# A nanobody against the IRS-1 PH domain: design review

A lysine on a loop of the PH domain of rat insulin receptor substrate 1 is the most distinctive residue of this site. The starting nanobody meets it with a salt bridge, a hydrogen bond and side-chain packing. None of these binders has been made or assayed, so every structure and binding effect is a prediction.

Target sequence: DVRKVGYLRKPKSMHKRFFVLRAASEAGGPARLEYYENEKKWRHKSSAPKRSIPLESCFNINKRADSKNKHLVALYTRDEHFAIAADSEAEQDSWYQALLQLHN

Starting nanobody: QVQLVESGGGLVQAGGSLRLSCAVSGRSISEFDMGWFRQAPGKEREFVAGISSDGSLKYVADSAKGRFTISRDNAKNSVYLQMDSLKPEDTALYYCAAAPALPGIYSRDEEDFAYWGQGTQVTVSS

The two are predicted to dock like this:
Amino acid sequence: DVRKVGYLRKPKSMHKRFFVLRAASEAGGPARLEYYENEKKWRHKSSAPKRSIPLESCFNINKRADSKNKHLVALYTRDEHFAIAADSEAEQDSWYQALLQLHN
Amino acid sequence: QVQLVESGGGLVQAGGSLRLSCAVSGRSISEFDMGWFRQAPGKEREFVAGISSDGSLKYVADSAKGRFTISRDNAKNSVYLQMDSLKPEDTALYYCAAAPALPGIYSRDEEDFAYWGQGTQVTVSS
């Protein structure tokens, strides 16, 4: 059910975290964006993600930028506005398109 | 240099109230989204309540909804957590935290908070 993985930054702290985008499946549940401290943690079978954001809870997903973060993707839910920062426009667009494919 | 100092913790009986304060120095709290987190012994730190830099958005975790109220006072450069109807499960070390404001983005993720206080202990007896 894994559709995309890679390192992205948390935009306010600038910490790199390993993100995993998962498609919906009977065994795994709804489509969701997860992150781990690093890839090693993700590969350990017993590790749980630090966060898991169900895409169905998002009412909007869009690309953003500000003076500090040029390549953001924001996921908007009722409880929070979650954001990821990519290092390039190409990476930003790749994640954005993957999220839209699973969100729609 | 930004420093956050919590106060107002203590021992209180179930059903009681406490008001936590977080004094911020170094920079104006108008630059930050502010939050309260807590950590009980043996548990992971969890979000309690947050308030956006302009005060327009407030969030309270489900476990505290209806009982806790967050507020900010920019003139005193301080943030407050009013805690009412306290329960023994509210016993924890309470931290104030600050995240640089990002217009239109507010997150409950502790990874977004750059500055943290040392915490103030709240103990609720049954």
């Amino acid at each position: 059910d894994v559709r995309k993985v890679g390192y992205l930054r948390k935009p306010k702290s600038m910490h790199k975290r390993f993100f995993v985008l998962r498609a919906a499946s009977e065994a795994g549940g709804p489509a969701r964006l997860e992150y781990y401290e690093n890839e090693k943690k993700w590969r350990h079978k017993s590790s749980a993600p630090k966060r898991s954001i169900p895409l169905e809870s998002c009412f909007n997903i869009n690309k953003r930028a500000d003076s500090k973060n040029k390549h953001l993707v924001a996921l908007y839910t009722r409880d929070e506005h979650f954001a990821i920062a990519a290092d390039s426009e190409a990476e930003q667009d790749s994640w954005y398109q993957a999220l839209l494919q699973l969100h729609n | 240099q930004v420093q956050l100092v919590e106060s107002g913790g203590g021992l209180v009986q179930a059903g009681g109230s406490l008001r936590l304060s977080c004094a911020v120095s170094g920079r104006s709290i108008s630059e930050f989204d502010m939050g309260w987190f807590r950590q009980a012994p043996g548990k992971e730190r969890e979000f309690v309540a947050g308030i956006s830099s302009d005060g327009s958005l407030k969030y309270v975790a489900d476990s505290a909804k209806g009982r806790f109220t967050i507020s900010r006072d920019n003139a005193k450069n301080s943030v407050y957590l009013q805690m009412d109807s306290l329960k023994p499960e509210d016993t924890a070390l309470y931290y104030c935290a600050a995240a640089p404001a990002l217009p239109g983005i507010y997150s409950r993720d502790e990874e977004d908070f750059a500055y943290w206080g040392q915490g103030t202990q709240v103990t609720v007896s049954s």

Numbering is sequential along each chain and follows no antibody scheme. The lysine is target K12, paired with binder D33 in CDR1. Most other contacts come from CDR3, which runs along target E80 and H81 and presents acidic side chains to a basic patch of target K10, R17, K50 and R51.

## 1. Y59I

The CDR2 replacement Y59I improves the modelled interface and becomes the incumbent. Tyrosine rests against target D79, while isoleucine touches both D79 and E80. The branched side chain may fit this surface better, although binder I105 loses its packing against target H81.

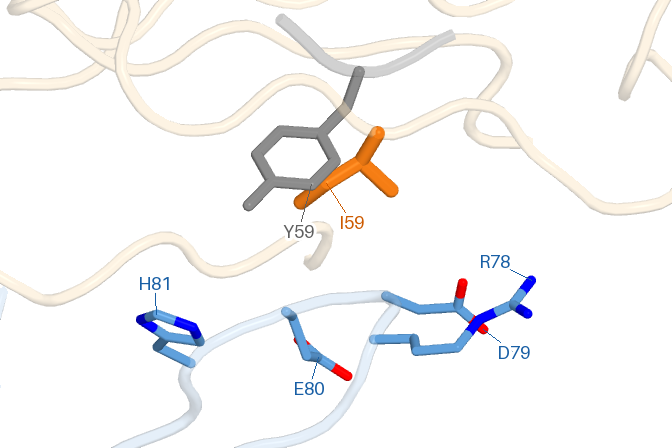
Y59I near target D79 and E80, with the old side chain gray, the new one orange and target residues blue. In every panel, a dashed line is a polar contact in that particular model; the description keeps to bonds found in a majority of the models.

## 2. I105Y

With I105Y in CDR3, predicted binding is far weaker, and I105 stays. Isoleucine lies against target R64 and A83, whereas the tyrosine variant cannot be placed reliably. The space is probably too tight for an aromatic ring.

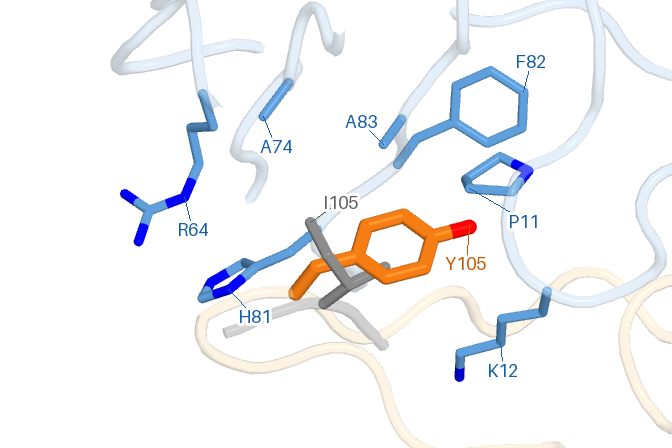
I105Y among target K12, R64, H81 and A83.

## 3. I105A and E111M

Together, I105A and E111M in CDR3 underperform badly in silico, and neither is kept. In the incumbent, I105 contacts target R64 and A83, while E111 forms salt bridges with target K10, R17 and K50 and a hydrogen bond with Y35. The variant has no dependable binding mode. Lost bulk, lost charge or both could be responsible.

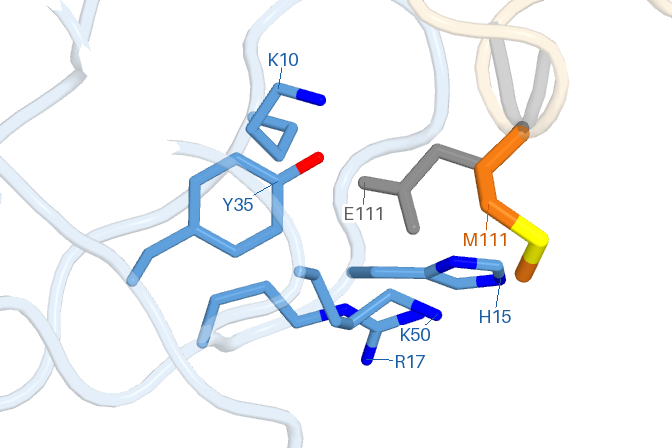
E111M laid onto the earlier design's pose, near target K10, R17, Y35 and K50.

## 4. D33Y

D33Y in CDR1 is predicted to be strongly deleterious and is dropped. Aspartate forms a salt bridge with target K12, which a neutral tyrosine cannot reproduce. The variant's position on the target is uncertain, so added bulk remains as plausible a cause as the missing charge.

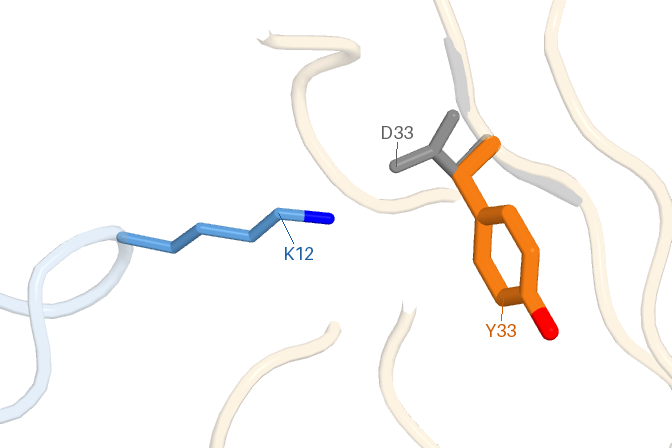
D33Y laid onto the earlier design's pose, beside target K12.

## 5. S107V

The CDR3 replacement S107V makes the modelled interface deteriorate sharply, so serine remains. It only grazes target K12, E80, H81 and F82, yet the valine variant finds no convincing placement. A branched, nonpolar side chain may crowd this spot or distort the loop.

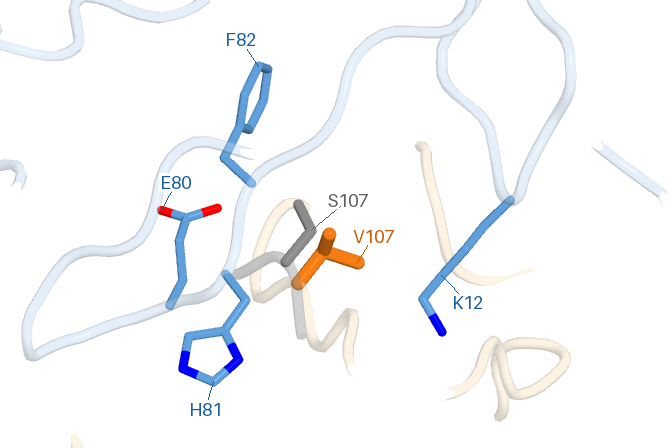
S107V with target K12, E80, H81 and F82.

## 6. P100D

P100D, early in CDR3, is predicted to be neutral, and the incumbent stands. Proline and aspartate alike make only marginal contact with target K12. The new negative charge gains no salt bridge, which may be why it earns nothing.

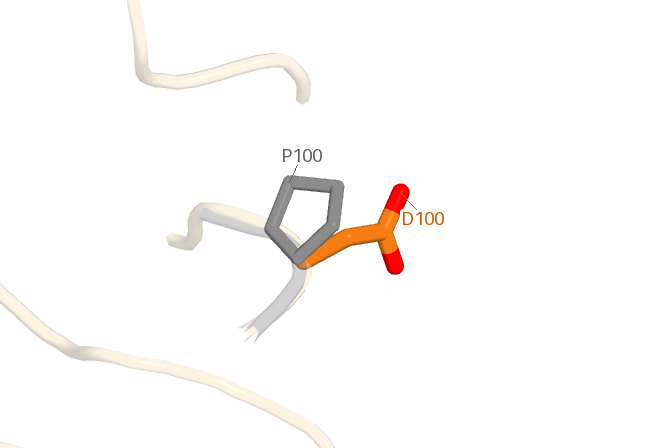
P100D, with no target residue close enough to be drawn.

## 7. I59T

Predicted binding is essentially unchanged by I59T in CDR2, and I59 is retained. Threonine still touches target D79 and adds a hydrogen bond to its backbone, but gives up contact with target E80.

Elsewhere, binder Y106 gains packing against target D79 and E80, and binder D62 no longer sits near the like charge of D79. Against that, binder K65 loses its salt bridge with D79, and binder G104 its backbone hydrogen bond to target H81. These changes appear to cancel.

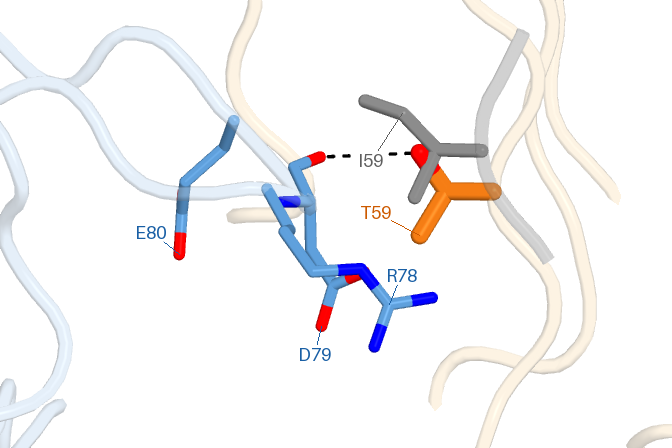
I59T beside target R78, D79 and E80.

## 8. L102I

L102I in CDR3 outperforms the incumbent in silico and is carried forward with Y59I. Both isomers nestle against target P11 and K12. Binder G104 loses a backbone hydrogen bond to target R64, and binder I105 and D109 lose packing against target R64 and Y35, respectively. The contacts do not explain the gain, though branching closer to the backbone might steady the loop.

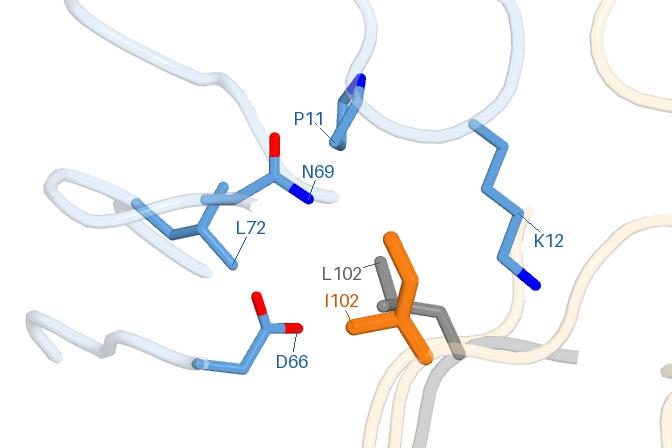
L102I near target P11, K12, D66, N69 and L72.

## 9. I102D

I102D gives much weaker predicted binding and is discarded. Isoleucine covers target P11 and K12, while the aspartate variant yields no trustworthy complex. A proline ring and the hydrocarbon stem of a lysine probably make poor surroundings for a short, charged side chain.

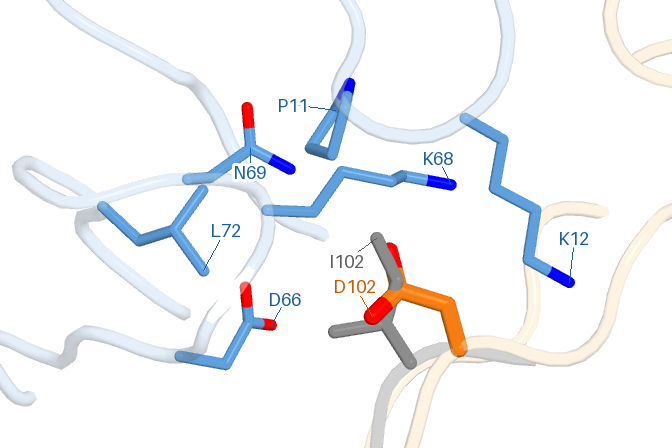
I102D with target P11, K12, D66 and K68.

## 10. I102P

With I102P, the modelled interface deteriorates severely, and isoleucine stays. No reliable arrangement emerges to replace the incumbent's packing against target P11 and K12. Nonpolar character alone seems insufficient, since proline has less reach and restricts the backbone.

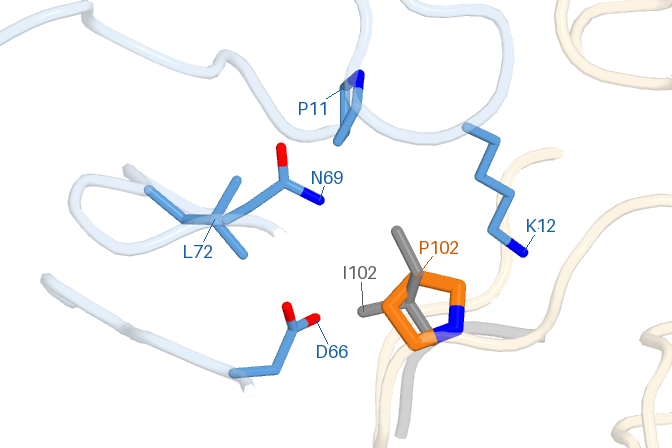
I102P near target P11, K12 and L72.

## 11. I102D and P103D

The CDR3 pair I102D and P103D is predicted to be highly deleterious, leaving the incumbent in place. Binder D102 loses the packing against target P11 and K12 and lies near the like charge of target D66. Binder D103 preserves the backbone hydrogen bond to target R64.

Binder I105 and Y106 gain contacts with target H81, but binder L57 loses its own, and binder E111 loses its salt bridge with target K10. Because I102D is damaging alone, it could account for the result, and the effect of P103D is unknown.

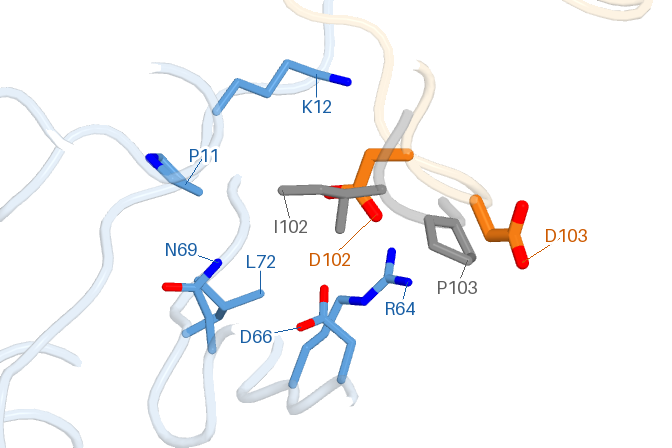
I102D and P103D among target P11, K12, R64 and D66.

## 12. G104E and R108K

Combining G104E and R108K in CDR3 gives stronger predicted binding, and both join the incumbent. Glycine offers only a backbone hydrogen bond to target H81. Glutamate keeps it, lies along target R64 in a salt bridge, and hydrogen-bonds to target Y76. Binder K108 repeats the arginine's packing and backbone hydrogen bond with target E80.

Nearby, binder I105 gains packing and a backbone hydrogen bond with target K12, while binder P103 loses its bond to target R64. The new contacts suggest G104E as the likelier contributor, but no variant separates the two replacements.

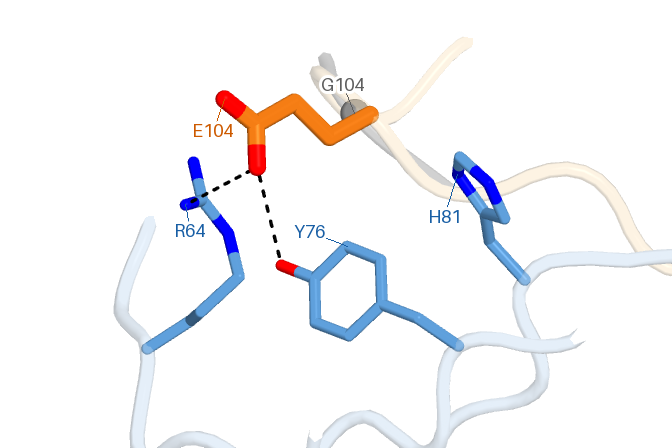
G104E with target R64, Y76 and H81.

## 13. E111S

E111S underperforms by a wide margin in silico and is not adopted. The incumbent's glutamate forms salt bridges with target K10 and R17 and a hydrogen bond with Y35, all of which serine scarcely reaches. Binder P103 regains its backbone bond to target R64, evidently without compensating. The basic patch appears to need the charge, the reach or both.

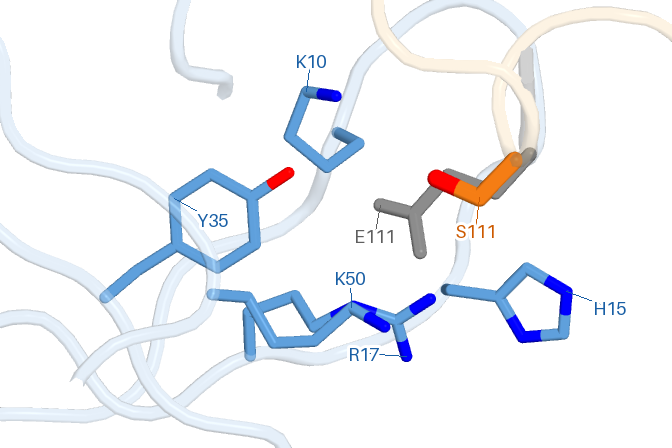
E111S facing target K10, H15, R17, Y35 and K50.

## 14. P100G

Predicted binding is far weaker with P100G, so proline is kept. In this incumbent, P100 makes a backbone hydrogen bond to target K12, which glycine merely brushes. Binder E104 also loses its bond to target Y76, and binder I105 its packing against K12. Since aspartate is tolerated here in an earlier incumbent, glycine's flexibility is a likelier cause than a strict need for proline.

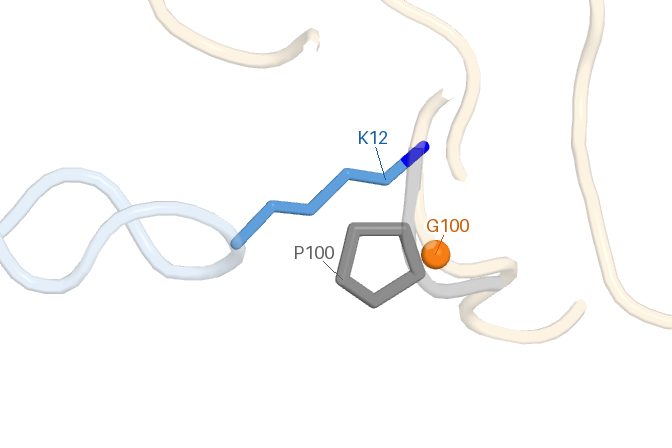
P100G beside target K12.

## 15. I102K

I102K is predicted to be markedly deleterious and is set aside. Lysine retains the packing against target P11 and K12, and adds a salt bridge with target D66 and a hydrogen bond with N69. However, binder P100 loses its hydrogen bond to K12, binder I105 its packing there, and binder E104 its bond to target Y76. The new polar contacts may come at the expense of the whole loop's fit.

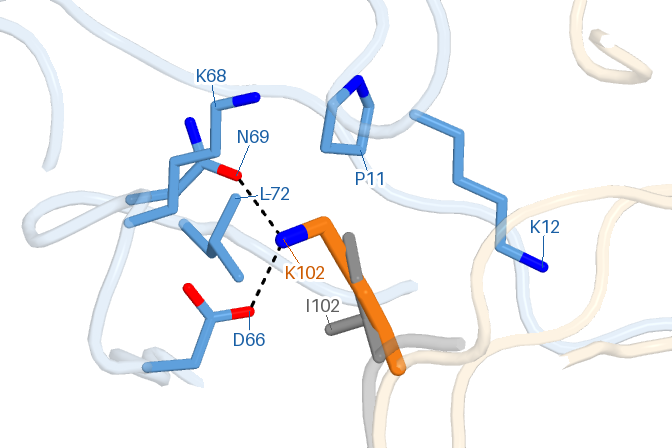
I102K near target P11, K12, D66 and N69.

## 16. Y106H

Y106H in CDR3 causes a large deterioration of the modelled interface, and the incumbent holds. Both residues form a backbone-to-backbone hydrogen bond with target H81, and histidine adds packing against it. These contacts leave the loss unexplained, although tyrosine may help support the loop's shape.

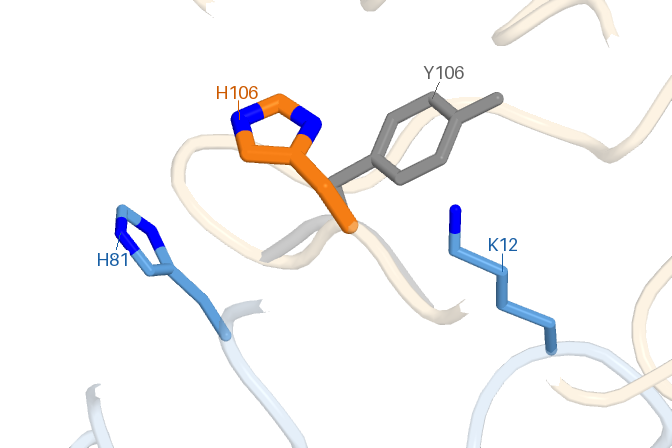
Y106H with target K12 and H81.

## The final design and what the target wants

The best design carries Y59I, L102I, G104E and R108K. It far outperforms the starting nanobody in silico, and its interface is predicted with confidence.

Final nanobody: QVQLVESGGGLVQAGGSLRLSCAVSGRSISEFDMGWFRQAPGKEREFVAGISSDGSLKIVADSAKGRFTISRDNAKNSVYLQMDSLKPEDTALYYCAAAPAIPEIYSKDEEDFAYWGQGTQVTVSS

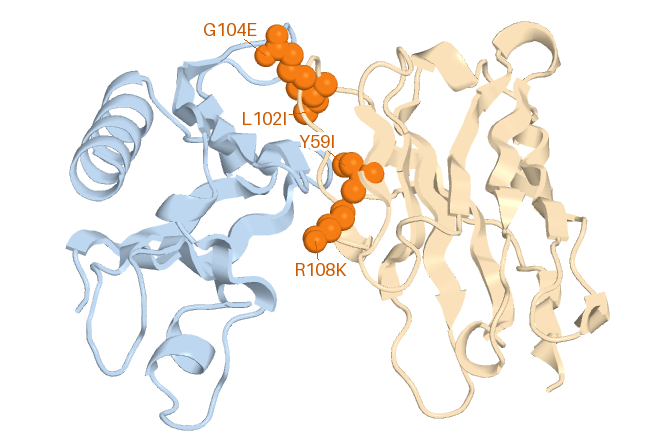
The whole final complex, with the target pale blue, the binder pale orange and the side chains that differ from the start as orange spheres.

The predictions favor a binder that surrounds target K12 and supplies acids to the basic patch. Binder D33 pairs with target K12, E111 with target K10 and R17, D109 with target K10 and R51, and D112 with target K10. Replacements support keeping D33 and E111, while the case for D109 and D112 rests on contacts alone.

For packing, the predictions favor isoleucine at binder positions 102 and 105, and isoleucine or threonine at 59. Binder E104 and K108 are favored as a pair, with the glutamate reaching target R64 and Y76. Binder Y106 and the small S107 are best retained despite their sparse side-chain contacts.

The models argue against charge or proline at binder position 102, glycine at 100, tyrosine at 33 or 105, and removal of the acid at 111. They favor an added salt bridge only where the rest of CDR3 keeps its fit around target K12.